# Designing an antibody Fv against a colicin immunity protein

The target is a colicin immunity protein from Pseudomonadota: MNINKSFLYESPDAFFQMNGSVNMRLSPDAALLVCAQAARQGLVIARVEGGIWHAPGFESRLDCIWDGQDPPLDEDQASRNNKDAARFIASQASAHSAFILTAPPLTGWPHRAKKQQPG

The starting design is this Fv: VH: EVQLVESGAEVKKPGSSVKVSCKASGGSFSEHALSWVRQAPGQGLEWMGRILPVVDYKRYAQKFQGRVTITADESTSTAYMELSSLRSEDTAVYYCARRFVDSDNVVREYWGQGTTVTVSS VL: QSALTQPASVSGSLGQSVTISCTGTSSDPRVIYRFSWYQQHPGKAPNLMIYDTNRALGVSNRFSGSKSGNTASLTISGLQAEDEADYYCSSAVPYTGVVFGGGTKLTVL

In silico complex, binder last:
């Protein structure tokens, strides 16, 4: 994945194509569109972090954090959760210029860490 | 092919309301923001507000808050702007515009032809 | 304060370059301008030329945008007669919405 953390992404397609979870800084509209499409893409929005975009950097804001449900969820549950994420972003977009979304698969967080530990 | 076709010219009396339509074709209607911008004769551009239909996210210019209502009908791919309590200074051409961003973050915008609204006694 | 200030007019000769400025005057540290530039010929809808500092799809490389602090610049090189038009900058502003500058009339001599 070749995500540029010094770039503000305007396209929801980039988020899905590049696996933008946690790393991609999204414009308000791009973040809203990701939320609207995420359930059909097999994702649930577990966290939203908003802030101010000072190109080339992101200034996070403590007053712009939203926590959603964790997987596993079925698609309808993920869709309802992701709509709530969109509602939060919409309420914050007048004062915040960038958002980071944590979006695991709706079937569960990627399985890896314990089986890969040295030891 | 992306096109925006606006409703026809209107003549209104002060104190009334006007509702301008903007029918969109091409691309997903609900997944692209649609904005309304007006231009009084001989004057500059003035942003009125916008809607992102898929999440029903609306934003109005502070100047028009309380007088403007922007809506979208996804079944007909049509957006509407209604401006109430009309005054002579609301005489303008009213444009709708849609912004598209591709996966390479390249932006393009499409504009309607404009709707002339004349407010006179 | 969220106004965008542009010169009322600029002029340049065929083949020369001109630069049009746009300055945001807000003192609010949360206001970070991301400027767009539009070209408008008489009787026509505006046409997006520059988004942030990038050309919109299909726009000639004679048009370039830059930004320093709260000031954006649109530079048009190799002026042609068809470049004679009105030019507007715009930016989103917290709580206010999108604002446009007053416009700059470009005359090609």

Every structure and every change in binding described here is computed, not measured.

## Heavy-chain CDR2 and light-chain CDR1

Is the H:L52V variant a weaker or stronger partner for the target? Much weaker, the prediction says. (H: and L: mark the binder's heavy and light chains, each numbered sequentially; unprefixed residues are the target's.) H:Leu52 rests against Leu32 and Leu33 on a target helix. Valine is also hydrophobic but may be too short to reach them, though the variant yields no reliable structure to check.

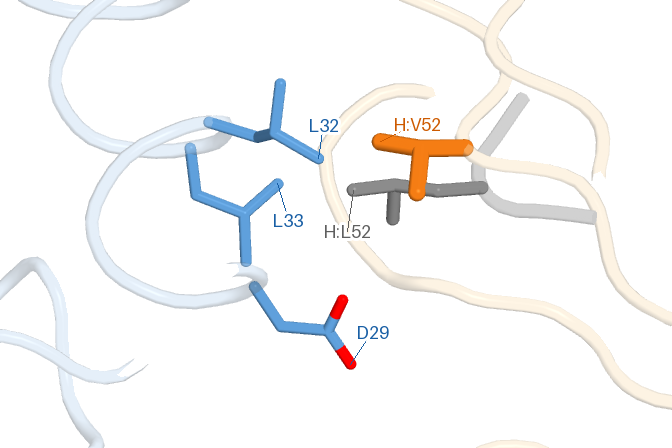
The H:L52V swap beside Asp29, Leu32 and Leu33, with the old side chain gray, the new one orange and the target's residues blue. Dashes in these pictures mark polar contacts in a single prediction; some don't hold up in repeat predictions, and the text doesn't count them.

What's the likely effect of H:V55Q? No real change in predicted binding. H:Val55 touches Leu32, and glutamine keeps that contact while adding a hydrogen bond to the same residue's backbone. The bond may only repay the cost of pulling an amide out of water. Valine stays.

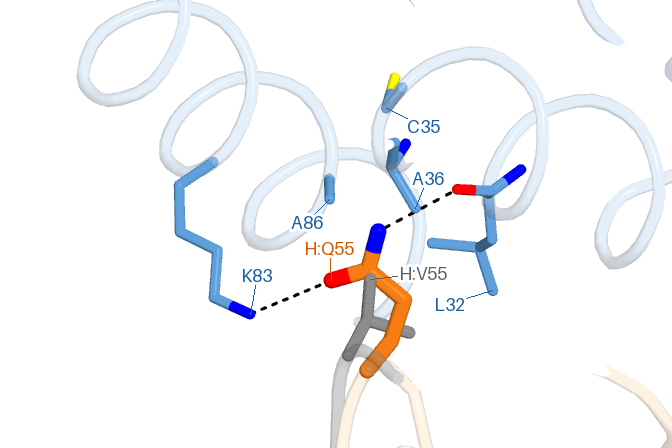
The H:V55Q swap with the target's Leu32, Cys35 and Ala36.

Up, down, or flat: how does H:L52Y affect binding? Sharply down, as modelled. Tyrosine still meets Leu32 and forms a hydrogen bond with Asp29, but it gives up Leu33, while H:Val55 and H:Tyr57 both lose contact with Leu32. The larger ring seems to disrupt a hydrophobic cluster that is worth more than one new bond.

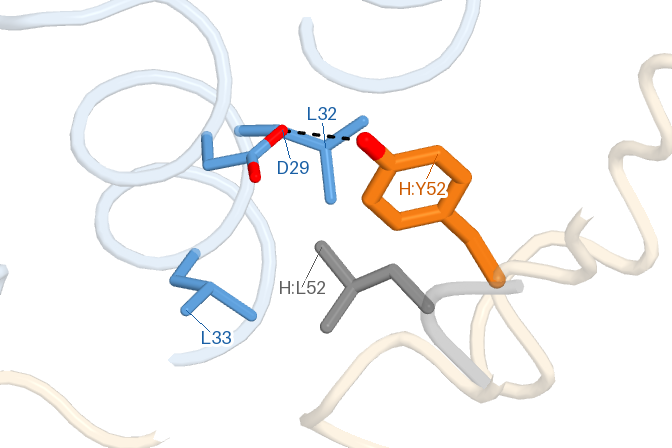
The H:L52Y swap with the target's Asp29, Leu32 and Leu33.

What happens to binding in the H:L52K variant? It is predicted to fall a long way. No trustworthy structure emerges, but a charge would plausibly be unwelcome against Leu32 and Leu33. With smaller, larger and charged replacements all faring badly, this spot appears to need both leucine's shape and its nonpolar character.

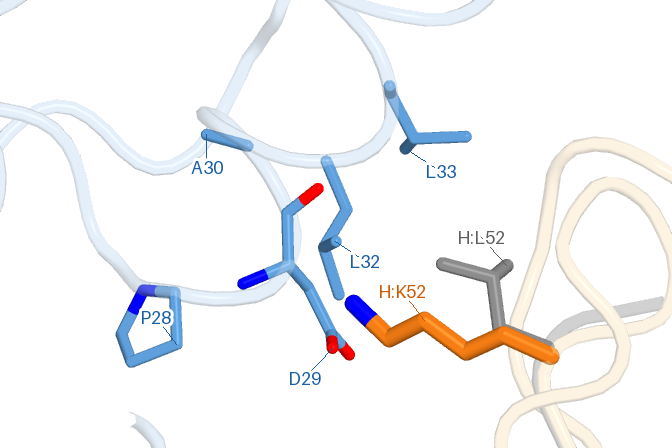
The H:L52K variant laid onto the earlier design's pose, near Asp29, Leu32 and Leu33.

Does L:R30H make a weaker or stronger partner? Neither, by prediction. In this design L:Arg30 has no lasting contact with the target, and histidine only grazes Arg61. H:Tyr57 picks up Ala93 elsewhere, to no evident benefit. The starting sequence remains the best design so far.

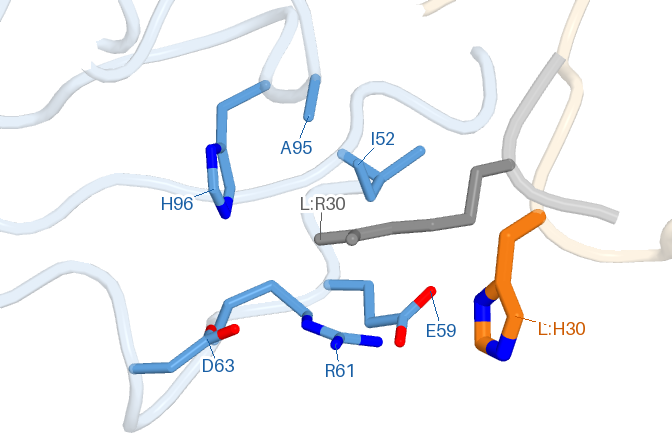
The L:R30H swap with the target's Glu59, Arg61 and Asp63.

What effect should we expect from H:Y57R? A loss in predicted binding. H:Tyr57 lies across Leu32 and Ala90. Arginine keeps Leu32 and forms a salt bridge with Asp29, but it leaves Ala90, and the binder sits differently on the target. Asp29 already pairs with H:Arg50 in the starting design, so a second positive charge may be a poor trade for the ring's packing.

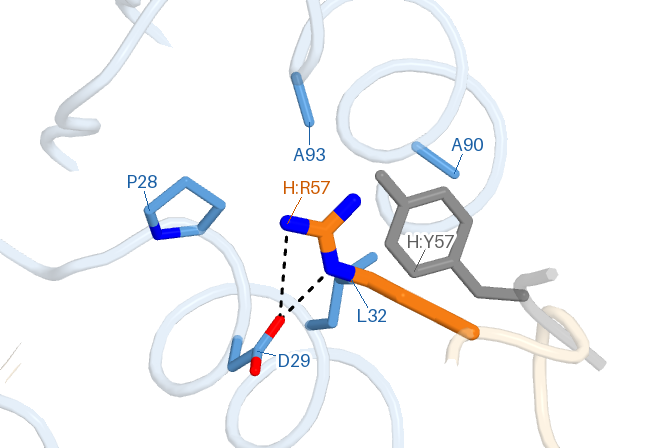
The H:Y57R swap with the target's Asp29, Leu32, Ala90 and Ala93.

## The two CDR3 loops

Does H:N105I send binding up, send it down, or leave it flat? Up, according to the prediction. H:Asn105 lies against Phe7, Tyr9 and Glu10 and hydrogen-bonds to the backbone of Glu10 and Ser11, whereas isoleucine makes no consistent contact at all. Its neighbor H:Asp104 takes over, now meeting Phe7 and Tyr9 and bonding to the same stretch of backbone.

A charged carboxylate may suit this target loop better than a neutral amide, so the benefit could be indirect. Elsewhere, H:Glu31 gains a hydrogen bond to Gln37, and L:Tyr95 loses its backbone bond to Ser94. This variant becomes the best design so far, and H:N105I is carried forward.

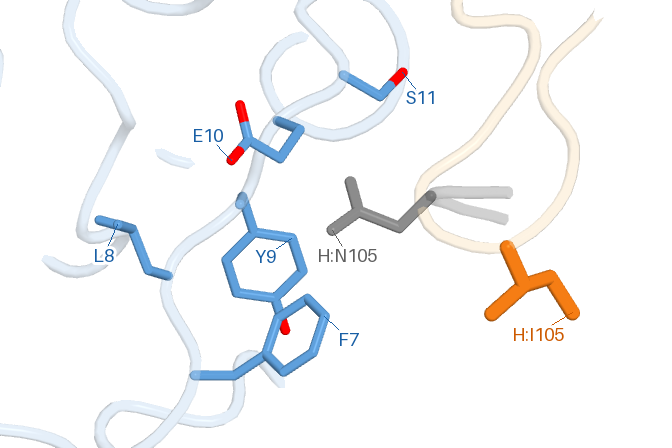
The H:N105I swap with the target's Phe7, Tyr9, Glu10 and Ser11.

What happens to binding with L:Y95V? It is expected to stay put. L:Tyr95 covers Ser94, Ala95 and His96, while valine only brushes Ser94 and the adjacent L:Pro94 gains contact with Ser97. The ring's packing seems to be worth little, or to be easily offset. The swap is not kept.

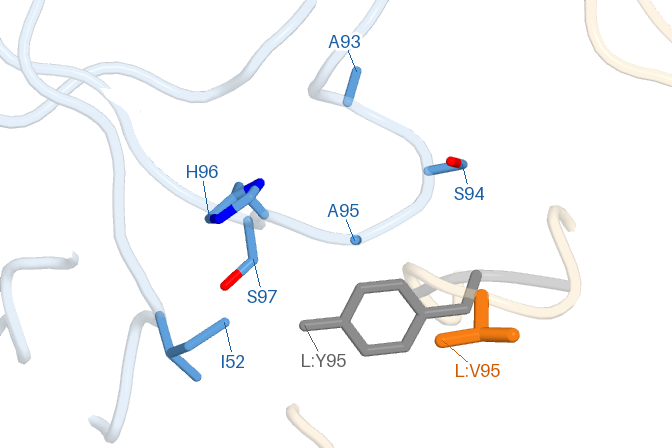
The L:Y95V swap with the target's Ser94, Ala95, His96 and Ser97.

Is the H:D104S variant a weaker or stronger partner? Far weaker, as computed. H:Asp104 nestles among Phe7, Tyr9, Glu10 and Ser11, bonding to the backbone of the last two. The serine variant gives no dependable structure, but a short, neutral hydroxyl probably cannot replace a carboxylate that accepts several hydrogen bonds at once.

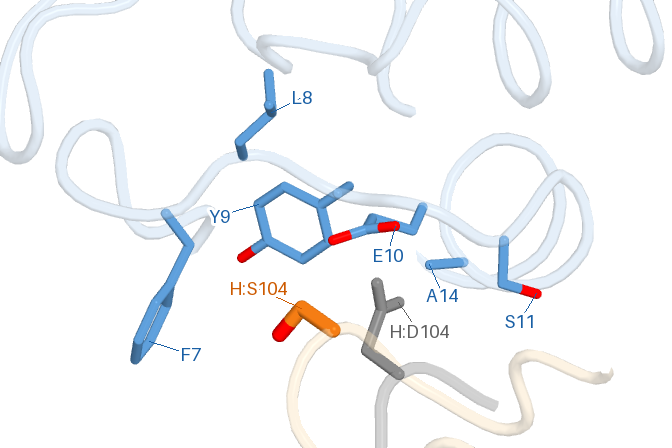
The H:D104S swap with the target's Phe7, Tyr9, Glu10 and Ser11.

What's the likely effect of H:D102N? A large loss in predicted binding. Both aspartate and asparagine only skim Ser11 and Asp13. Elsewhere, H:Asp104 loses its packing against Ser11, and L:Tyr51 gains a hydrogen bond to Glu10. These small shifts do not explain so large a drop. Perhaps the charge helps hold the binder's loop in shape.

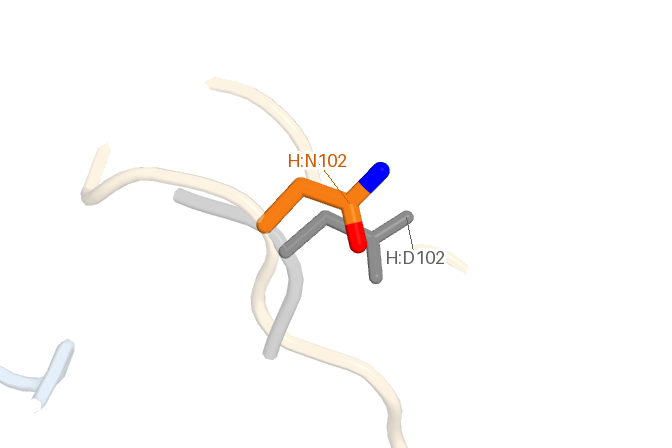
The H:D102N swap, with no target residue close enough to be drawn.

Up, down, or flat: where does L:Y95N take binding? The prediction is flat. Asparagine makes only glancing contact with Ser94 and Ala95 and misses His96, all of which tyrosine covers. A small polar residue thus does about as well here as a small hydrophobic one, and tyrosine stays.

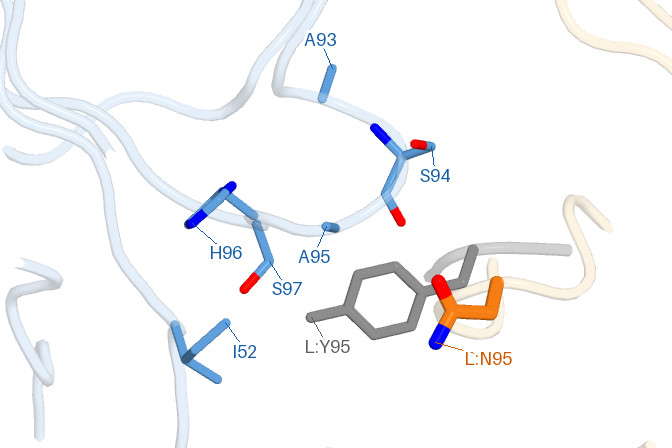
The L:Y95N swap with the target's Ser94, Ala95 and His96.

What becomes of binding in the H:D104H variant? It is predicted to drop steeply. The variant cannot be placed on the target with confidence, so its contacts are unknown. Histidine is larger than aspartate and serine is smaller, yet both lack the carboxylate, which suggests that this group is what the backbone of Glu10 and Ser11 favors.

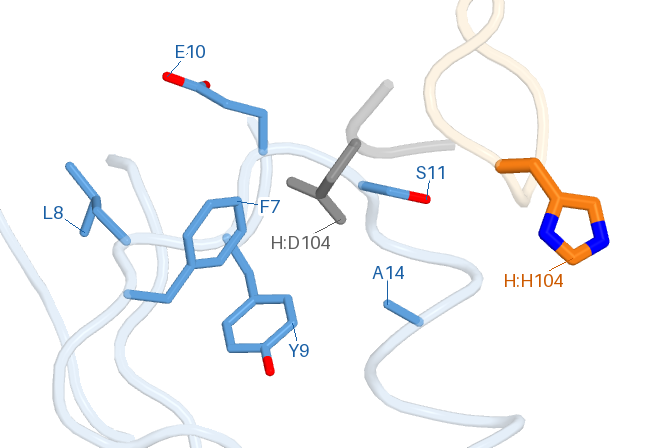
The H:D104H variant laid onto the earlier design's pose, near Phe7, Tyr9, Glu10 and Ser11.

Is the L:Y95K variant a weaker or stronger partner? Neither, in the model. Lysine trades tyrosine's packing for a faint touch on Ser94, while L:Tyr33 gains contact with Leu8 and Trp53. Hydrophobic, polar and charged replacements are all tolerated, so this side chain probably contributes little. The best design so far is unchanged.

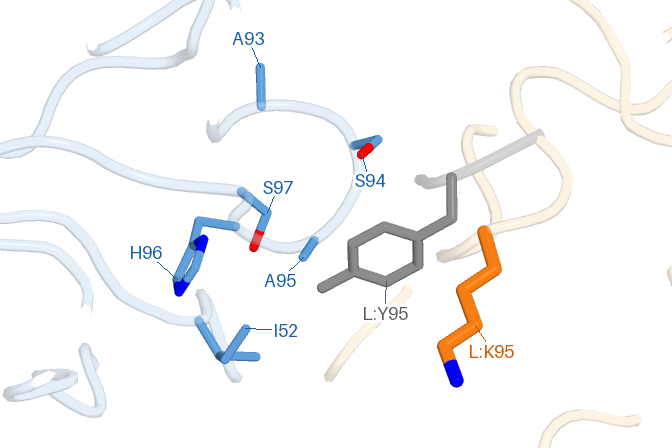
The L:Y95K swap with the target's Ser94, Ala95 and His96.

What is L:P94L likely to do? It brings a predicted gain in binding. L:Pro94 has no settled contact with the target, but leucine reaches Ala95, His96 and Ser97. The longer side chain probably buries more surface, and removing proline may also let the loop adjust.

Other contacts shift too. L:Arg30 forms a salt bridge with Glu59, H:Arg59 meets Ser94, H:Glu31 exchanges Gln37 for Leu33, and H:Asp104 loses its packing against Glu10. The gain may therefore not be purely local. L:P94L joins H:N105I in the best design so far.

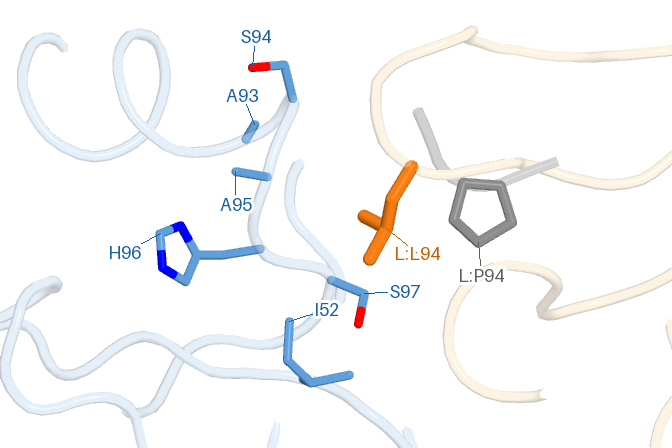
The L:P94L swap with the target's Ala95, His96 and Ser97.

## Light-chain CDR1 and the target's strands

Is binding up, down, or flat with L:R30G? Down, by prediction. L:Arg30 now leans on His54 and pairs with Glu59, whereas glycine merely grazes Trp53, His54 and Ala55. L:Arg34 also loses its packing against Glu10, and L:Tyr95 loses the backbone bond to Ser94 that it had regained. New contacts with Gln37, Glu10 and Leu8 elsewhere evidently do not compensate.

Histidine was harmless here when arginine had no partner, so the position's value may depend on the surrounding design. Glycine's flexibility could also play a part. Arginine stays.

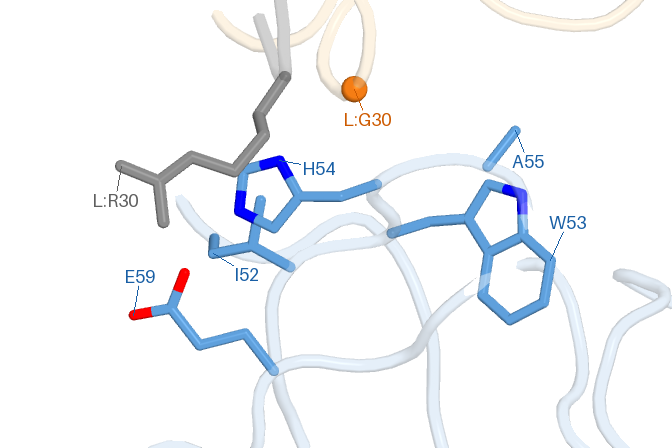
The L:R30G swap with the target's Trp53, His54, Ala55 and Glu59.

What happens to binding in the L:Y33T variant? It is predicted to hold steady. L:Tyr33 sits against Ser97, and threonine only just reaches that residue and Trp53. The ring's contact appears dispensable, but removing it brings no advantage, and the swap is not kept.

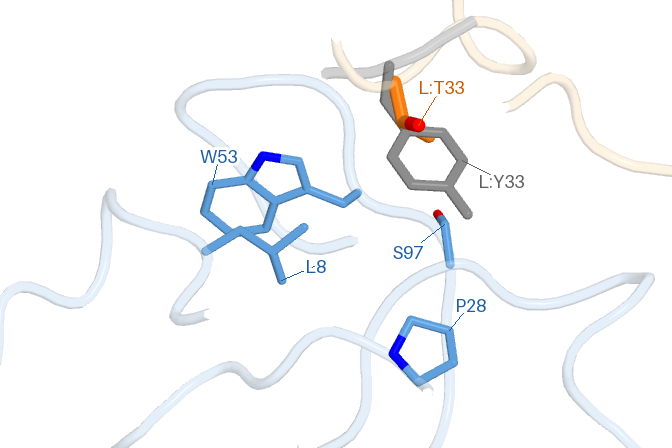
The L:Y33T swap with the target's Leu8, Pro28, Trp53 and Ser97.

## The whole interface

The best design overall is H:N105I + L:P94L, which has a confidently modelled interface and is predicted to bind far better than the start.

Its sequence is: VH: EVQLVESGAEVKKPGSSVKVSCKASGGSFSEHALSWVRQAPGQGLEWMGRILPVVDYKRYAQKFQGRVTITADESTSTAYMELSSLRSEDTAVYYCARRFVDSDIVVREYWGQGTTVTVSS VL: QSALTQPASVSGSLGQSVTISCTGTSSDPRVIYRFSWYQQHPGKAPNLMIYDTNRALGVSNRFSGSKSGNTASLTISGLQAEDEADYYCSSAVLYTGVVFGGGTKLTVL

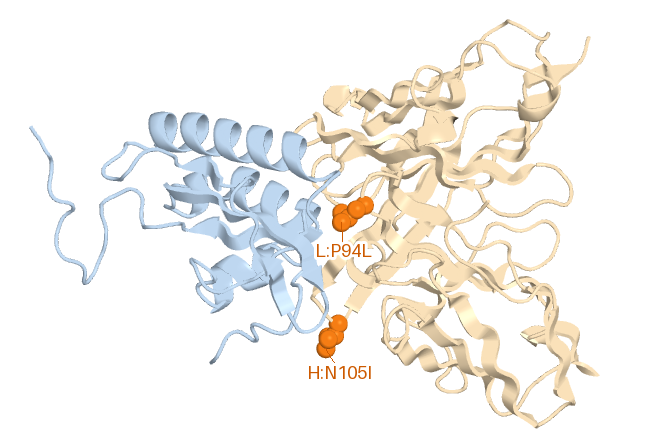
The whole final complex, with the target pale blue, the binder pale orange and the side chains that differ from the start shown as orange spheres.

So what does this target want from a binder? At the helix bearing Leu32 and Leu33, the predictions favor closely fitted hydrophobic packing from H:Leu52 and H:Tyr57, with H:Val54 and H:Val55 alongside. Salt bridges from H:Arg50 to Asp29 and from H:Glu31 to Arg40 flank this patch, though no variant tests them directly.

At the loop from Phe7 to Ser11, they favor H:Asp104 bonding to the backbone, with isoleucine rather than asparagine next to it. H:Asp102 is also strongly preferred to asparagine, despite its slight contact. On the light-chain side, they favor the nonpolar reach of L:Leu94 toward Ala95, His96 and Ser97 and, with that in place, the positive charge of L:Arg30 opposite Glu59.

H:Val55, L:Tyr33 and L:Tyr95 tolerate the replacements tried. The predictions argue against resizing or charging H:Leu52, removing the carboxylate of H:Asp102 or H:Asp104, cutting L:Arg30 back to glycine, and giving up packing on the target's helices for an extra polar bond.